# A nanobody against a bacterial hexapeptide-repeat transferase

The surface covered by this nanobody was a largely helical patch near the N-terminus of a bacterial hexapeptide-repeat transferase. It was rich in leucines, with polar and charged side chains among them. Nothing was measured: all structures and outcomes described here were computational predictions.

Target sequence: MSLPNIGDFIDSPNSLLLSLIGKLTPWQALSELESLIDKLLLGLDSQEYLINNKQAIHKSATIEPNAQLKGSMIIGSNCFIANGSLVRGGVILEANCTIGHCSELKTAFLFTGSKLAHLNFVGDSVIGSDVNIEGGAVIANYRNEWLDKEIQIFHKNQHIATGVLKFGALVGNHSRIGANAVIAPGAILSPNTIIRRGEAVDQYQNT

Starting nanobody: DVQLQASGGGSVQAGGSLRLSCVASQNIANVPYMGWYRQVPGSQRERVALIIDYMTAYAGSVEGRFTISRDNAKNSIYLQMNNLKPEDSAVYYCRAYFSEFYWGQGTQVTVSS

Predicted complex (target, then binder):
């Protein structure tokens, strides 16, 4: 059974994070995210990061008033976290990421340069480098409409059970997710994927 | 109080191999963060390879050539260095977290062209 490994979709030379999790499936990496944060915090440079209560924020990052930062996290250099956003459930942002106004990010890895523009929900997801998620787009993480809530994916012409009850997406580098698009749980998106505005994507059911 | 004893350095020609060892004075089975670092005189120490639990990571300059591993029964951390280059010449240090970080004393690696 050929599983989608993070490193097959994200190419970021010299990324410590990619070196650590690149051989894992996205749901395996996400299940260990809070524990990984705890251990990564041990090795962070306190001259570059402000570390408090399991939250490490690079001194160059900008956190606007009324952004809500809950739980463990690592916020990399030059990140911007806008007013009204909610970051929770374990999050690692590499450099130059943006969490826009009133966006919610839950249990996620964002690689360098990726952006949630406005009014997004992104949960239980691994987002590659230079991904842009336009306003209102949602990456859903829970199969509310299924009787059996186990997340399943479609990959290389096979349906694969993940063994987890929550998983959003693995989004390859340079992908563009259009405004108000809705990505159903269990998406595996190749690098340079373009999702049109308002598009509903469900890879498992559209096969 | 933890002692880390690094060994295995030496001189080798480019293209050669060396294996570094680091023996801990305490049990490493539950150590969450272990690694190898190197330092060239006049520069800061740089991370070469890391183990966090079962995950490993490598500096880009050594990826594909170096392999970090552990042997819990021997309380040892290893760095297998293949296809060595002159720019790999440095003092190599092991590091491990036993409620706080400890460093080994270093072992010299010299790669001649």
């Amino acid at each position: 059974m050929s599983l989608p490994n993070i490193g097959d979709f994200i190419d970021s030379p010299n990324s410590l994070l990619l070196s650590l999790i690149g051989k894992l499936t996205p749901w395996q990496a996400l299940s260990e995210l809070e524990s990984l944060i705890d251990k990564l915090l041990l090795g962070l440079d306190s001259q570059e990061y402000l570390i408090n209560n399991k939250q490490a924020i690079h001194k160059s990052a900008t956190i606007e008033p009324n952004a809500q930062l809950k739980g463990s996290m690592i916020i990399g250099s030059n990140c911007f976290i806008a007013n009204g956003s909610l970051v929770r459930g374990g999050v690692i942002l590499e450099a130059n990421c943006t969490i826009g106004h009133c966006s919610e990010l839950k249990t996620a890895f964002l690689f360098t340069g990726s952006k949630l523009a406005h009014l997004n929900f992104v949960g239980d997801s691994v987002i590659g480098s230079d991904v842009n998620i336009e306003g209102g787009a949602v990456i859903a993480n829970y199969r509310n409409e299924w009787l059996d809530k186990e997340i399943q994916i479609f990959h290389k012409n096979q349906h694969i059970a993940t063994g987890v009850l929550k998983f959003g997406a693995l989004v390859g580098n340079h992908s563009r997710i259009g405004a108000n698009a809705v990505i159903a749980p269990g998406a595996i998106l190749s690098p340079n994927t373009i999702i049109r505005r308002g598009e509903a994507v469900d890879q498992y059911q559209n096969t | 109080d933890v002692q880390l004893q690094a060994s295995g350095g030496g001189s080798v020609q480019a293209g050669g191999s060396l294996r570094l060892s680091c023996v801990a004075s305490q049990n490493i089975a539950n150590v969450p963060y272990m690694g190898w670092y190197r330092q060239v005189p006049g520069s800061q120490r740089e991370r070469v390879a890391l183990i966090i639990d079962y995950m490993t990571a490598y500096a880009g300059s050594v990826e594909g050539r170096f392999t970090i591993s552990r042997d819990n029964a021997k309380n040892s951390i290893y760095l297998q260095m293949n296809n060595l280059k002159p720019e790999d010449s440095a003092v190599y240090y092991c590091r491990a977290y036993f409620s706080e970080f400890y460093w080994g004393q270093g072992t010299q690696v010299t790669v001649s062209s």

Residues were numbered sequentially along each chain, without an antibody numbering scheme. Every swap was made in the nanobody, and each variant was compared with the parent, the best design up to that point.

## CDR2 and the leucine patch

Met55Arg was predicted to diminish binding sharply. The binder's Met55 had rested against target Leu36, whereas the arginine variant had no reliable docked position. A charged guanidinium group is costly to strip of water, which probably made it a poor partner for this greasy surface.

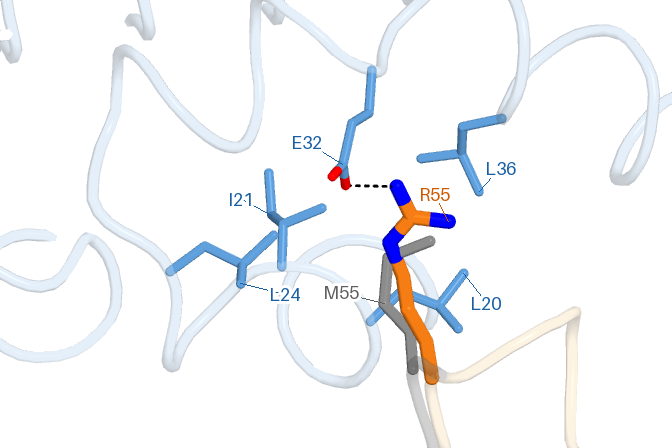
Met55Arg near target Leu20, Leu24, Glu32 and Leu36, with the old side chain in gray, the new one in orange and target residues in blue. Each close-up shows one of several predicted models, with close polar atoms joined by dashes; the text follows the consensus of the predictions, so the two can differ.

Ile52Leu was computed to be favorable. Isoleucine had touched target Leu20, Leu36, Lys39 and Leu40, and leucine kept all but Leu36. The binder's Pro32 also lost contact with target Lys39. These losses did not explain the gain, although moving the side chain's branch point may have eased the fit. The variant became the parent.

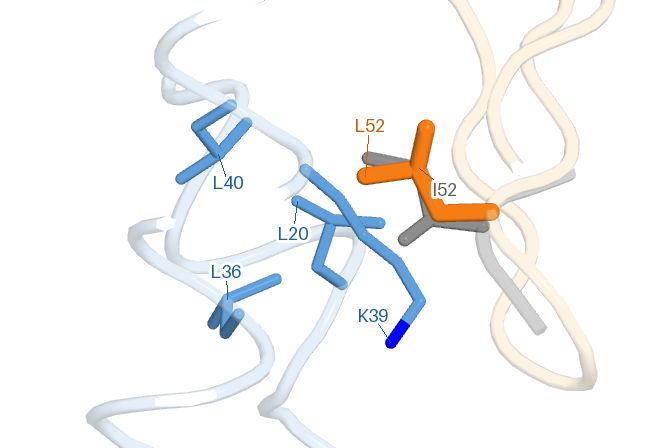
Ile52Leu among target Leu20, Leu36, Lys39 and Leu40.

Met55Leu was expected to enhance affinity. In this parent, methionine lay against target Glu32, while leucine settled against target Leu24. Pairing two nonpolar side chains plausibly buried surface more profitably, and leucine has less flexibility to lose on binding. Leu55 was carried forward.

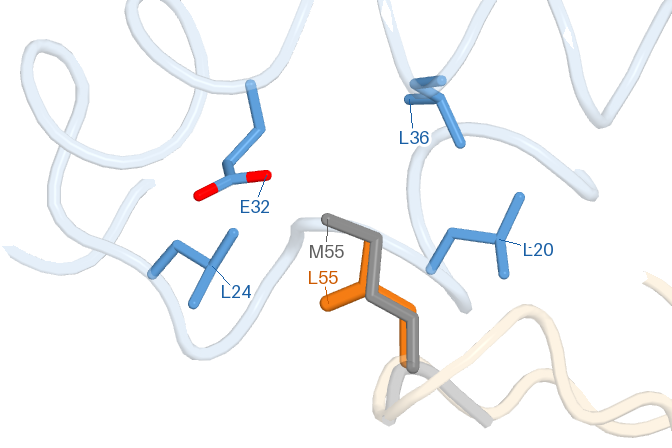
Met55Leu beside target Leu20, Leu24, Glu32 and Leu36.

## The helix bearing target Lys39 and Leu42

Leu52Ile/Phe101Ile was predicted to destabilize the complex severely. Ile52 recovered its contact with target Leu36, the binder's Pro32 again met target Lys39, and its Asp53 formed a salt bridge with that lysine. In CDR3, however, Phe101 had covered target Leu42 and Gly43, and the shorter isoleucine only grazed Leu42. Either swap could have contributed, since isoleucine had already fared worse than leucine at position 52.

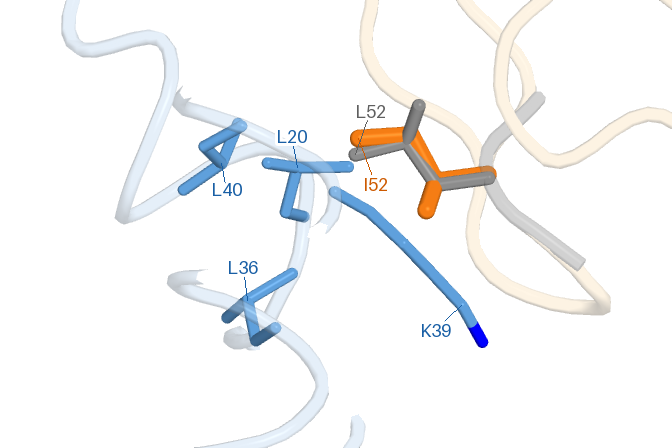
The Leu52Ile swap with target Leu20, Leu36, Lys39 and Leu40.

The CDR3 pair Ser99Gly/Phe101Met was predicted to boost binding. Neither serine nor glycine at position 99 made a lasting contact with the target. Met101 gave up the contact with target Gly43 but stayed against Leu42. Methionine may have molded itself to that leucine, or glycine may have relaxed the loop, but the two effects were not separated. Both swaps entered the parent.

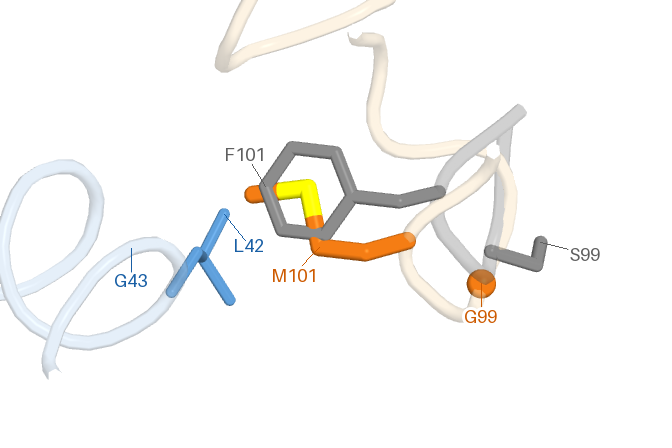
Ser99Gly/Phe101Met with target Leu42 and Gly43.

In CDR1, Tyr33Thr was computed to be highly unfavorable. The tyrosine had lain over target Leu42 and Gly43, and without it the binder could not be placed with confidence. Glycine leaves room for a flat ring to approach a helix closely, and threonine was probably too short to fill that space.

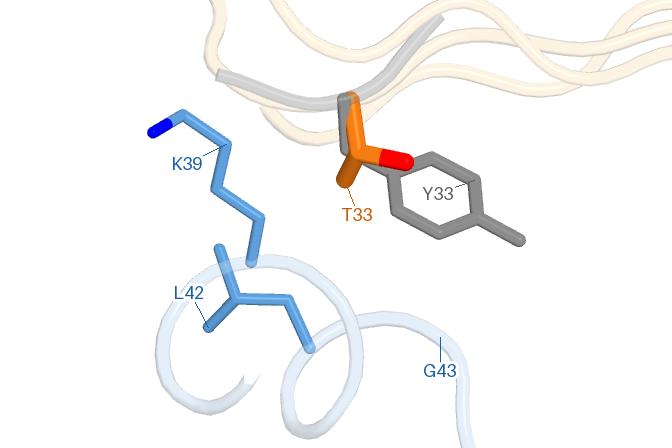
Tyr33Thr near target Lys39, Leu42 and Gly43.

## CDR2 from target Ser19 to Glu32

Leu52Gln/Ala57His/Tyr58Glu/Tyr97Val was expected to reduce affinity greatly. In the parent, Leu52 had nestled among target Leu20, Lys39 and Leu40, Ala57 had touched target Ser19 and Leu20, Tyr58 had made a backbone hydrogen bond to Ser19, and Tyr97 had leaned on target Leu42. The variant had no dependable binding geometry. A polar amide among leucines and a ring in place of a methyl group were plausible liabilities, though no single swap could be blamed.

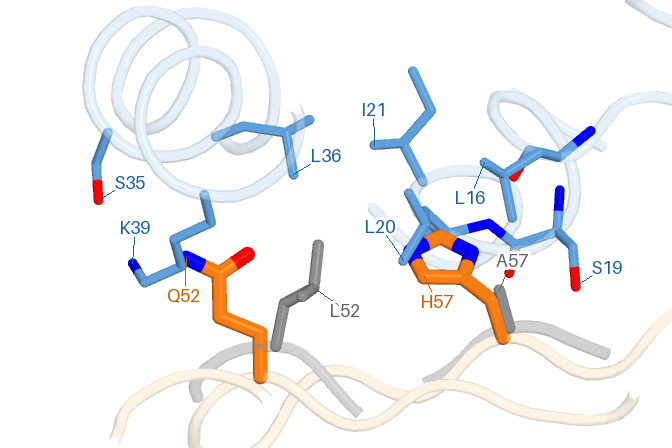
Leu52Gln and Ala57His overlaid on the parent's pose, near target Leu16, Ser19, Leu20, Leu36 and Lys39.

Tyr54Phe/Leu55Asp/Ala57Pro/Tyr58Asp was predicted to destabilize the complex profoundly. No convincing arrangement emerged, so the causes could only be inferred. Phenylalanine lacked the hydroxyl with which Tyr54 could hydrogen-bond to target Glu32, and aspartate put a charge where Leu55 had met target Leu24. Proline and a second aspartate may also have disturbed the backbone beside target Ser19.

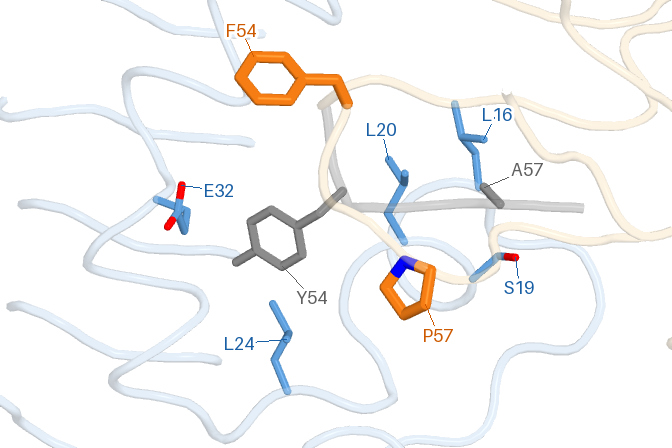
Ala57Pro and Tyr54Phe overlaid on the parent's pose, with target Leu16, Ser19, Leu20, Leu24 and Glu32.

On its own, Tyr58Glu was computed to be unfavorable. The backbone hydrogen bond to target Ser19 survived, and the binder's Asp53 gained a salt bridge to target Lys39, but its Leu55 came away from target Leu24. The tyrosine side chain may therefore have helped indirectly, by holding CDR2 in position.

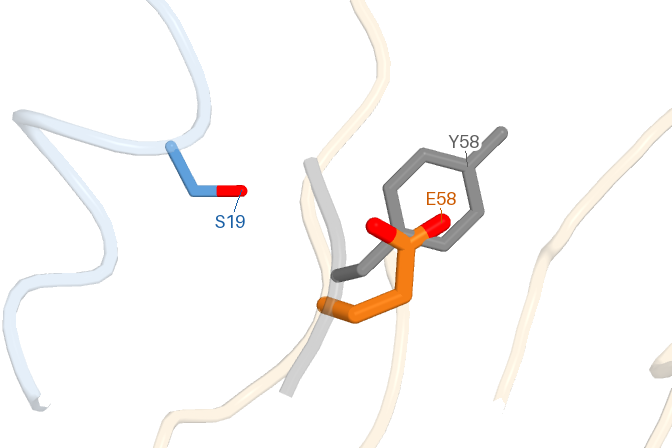
Tyr58Glu beside target Ser19.

Tyr54Asn was predicted to diminish binding. Tyrosine had both lain against target Glu32 and hydrogen-bonded to it, whereas asparagine held no stable contact, presumably for lack of reach. The salt bridge from binder Asp53 to target Lys39 appeared again, and again did not make up for the loss.

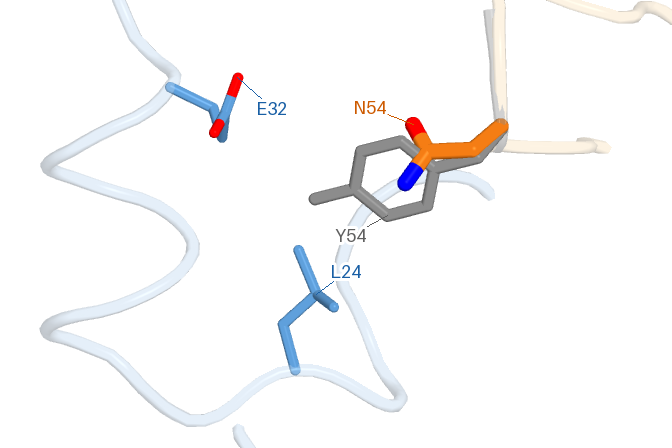
Tyr54Asn near target Leu24 and Glu32.

## Nonpolar contacts across CDR2 and CDR3

Leu50Met/Leu55Phe/Tyr58Leu/Tyr97Ala was expected to reduce affinity substantially. The parent's Leu50 had only brushed target Leu16 and Leu40, while Leu55, Tyr58 and Tyr97 had engaged target Leu24, Ser19 and Leu42, respectively. The variant's placement was uncertain. Phenylalanine may have been too bulky, or alanine too small to cover Leu42. All the new residues were nonpolar, so hydrophobicity alone was evidently insufficient.

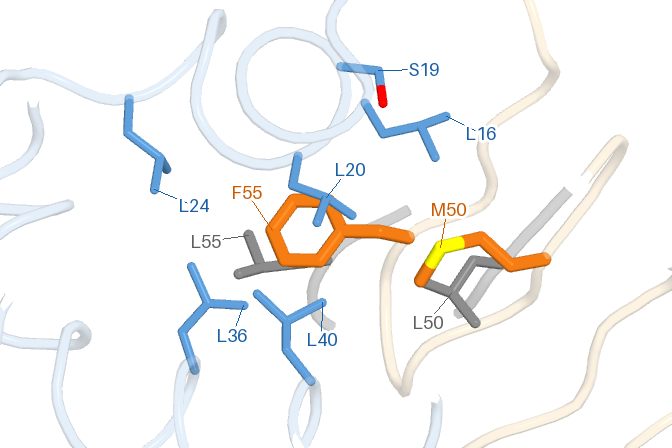
Leu55Phe and Leu50Met among target Leu16, Ser19, Leu20, Leu24, Leu36 and Leu40.

Leu52Val/Asp53Gly/Ala57Gly/Tyr97Phe was predicted to stabilize the complex. Val52 preserved the contacts with target Leu20, Lys39 and Leu40, and Phe97 remained on target Leu42. The glycines made lighter contacts than their predecessors, Gly53 with target Lys39 and Gly57 with target Leu16, Ser19 and Leu20. New hydrogen bonds joined binder Tyr54 to target Gln28 and binder Arg95 to the backbone of target Gly43. Trimming the side chains may have let the binder seat more closely, although no swap could be credited individually. The whole set was kept in the new parent.

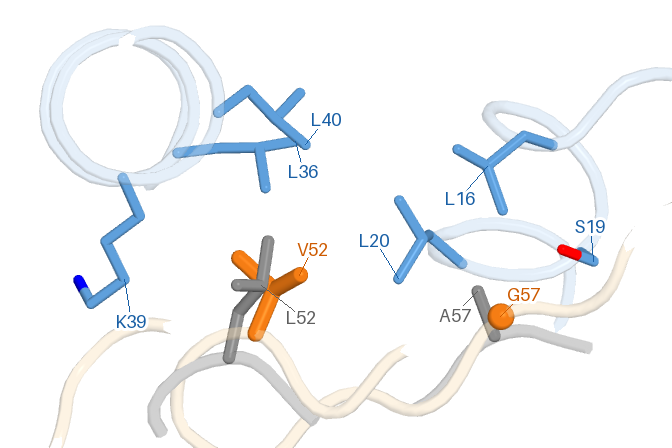
Leu52Val and Ala57Gly with target Leu16, Ser19, Leu20, Leu36, Lys39 and Leu40.

## The surface around target Leu16, Ser19 and Leu20

Gly57His was computed to be strongly unfavorable. Where glycine had skimmed target Leu16, Ser19 and Leu20, histidine pressed against them and hydrogen-bonded to Ser19, and the binder's Leu55 gained contact with Leu20. Elsewhere, the binder's Tyr33, Leu50 and Val52 lost their contacts with target Leu42, Leu16 and Leu40, respectively. The ring seemed to act as a wedge, gaining local interactions at the expense of the wider interface.

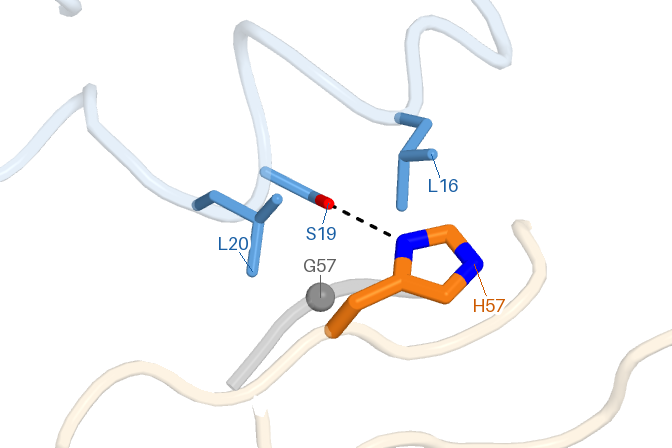
Gly57His against target Leu16, Ser19 and Leu20.

Gly57Asp was predicted to diminish binding drastically. The light contacts of glycine gave way to a complex with no well-defined geometry. Aspartate probably crowded the same tight space while also bringing a charge up against target Leu16 and Leu20.

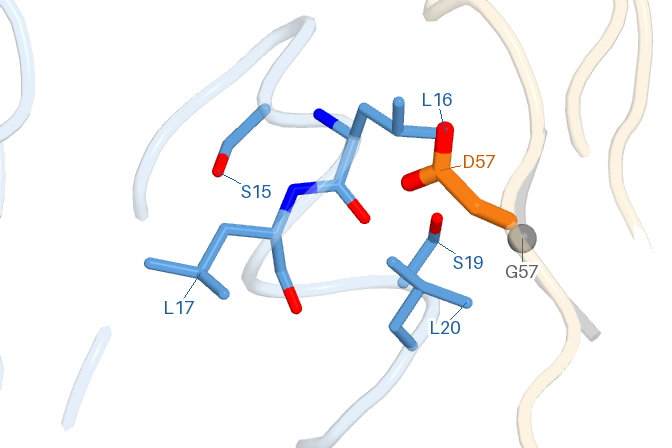
Gly57Asp overlaid on the parent's pose, near target Ser15, Leu16, Leu17, Ser19 and Leu20.

Tyr33Ile/Leu55Arg/Gly57Asp/Arg95Tyr was expected to reduce affinity markedly. The variant could not be docked reliably. It removed the ring over target Leu42 and Gly43, the leucine against target Leu24 and the arginine that bonded to the Gly43 backbone. Asp57 had already been damaging alone in this parent, as had Arg55 in the starting design, so the result revealed little about the other two swaps.

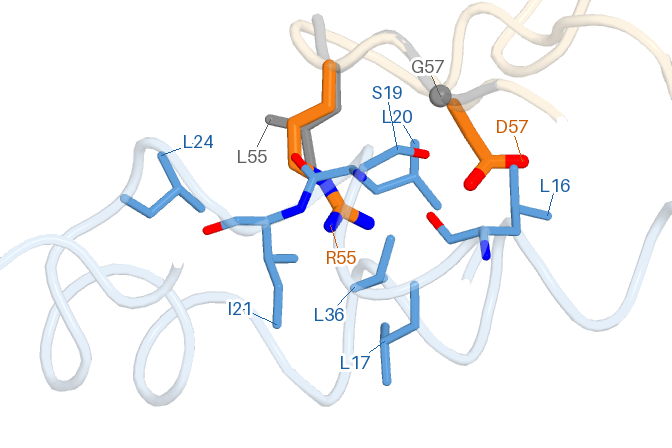
Leu55Arg and Gly57Asp overlaid on the parent's pose, with target Leu16, Ser19, Leu20, Leu24 and Leu36.

## What the target asked of a binder

The best design overall carried Ile52Val/Asp53Gly/Met55Leu/Ala57Gly/Tyr97Phe/Ser99Gly/Phe101Met. It was predicted to bind far better than the starting nanobody, with a confidently modelled interface.

Final nanobody: DVQLQASGGGSVQAGGSLRLSCVASQNIANVPYMGWYRQVPGSQRERVALIVGYLTGYAGSVEGRFTISRDNAKNSIYLQMNNLKPEDSAVYYCRAFFGEMYWGQGTQVTVSS

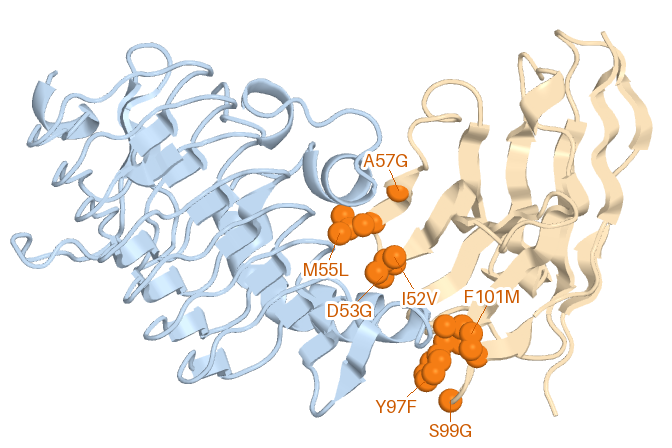
The final complex, with the target in pale blue, the binder in pale orange and side chains that differ from the start as orange spheres.

The predictions favored compact aliphatic side chains against the target's leucines: Leu50 on Leu16, valine or leucine at position 52 on Leu20, Lys39 and Leu40, and Leu55 on Leu24. Around target Leu42 they favored broad nonpolar cover from the binder's Pro32, Tyr33, Phe97 and Met101, with the strongest evidence for the ring at position 33.

The favored polar contacts ran from binder Tyr54 to target Gln28 and Glu32, from binder Arg95 to the target Gly43 backbone, and from binder Tyr58 to target Ser19 through a backbone hydrogen bond. Binder position 57 suited only very small residues among those tried, glycine or alanine.

The predictions argued against charge at binder positions 55, 57 and 58, bulk at 57, and shortening the tyrosines at 33 and 54. A salt bridge to target Lys39 appeared dispensable, and extra local contacts were a poor bargain when they displaced packing elsewhere.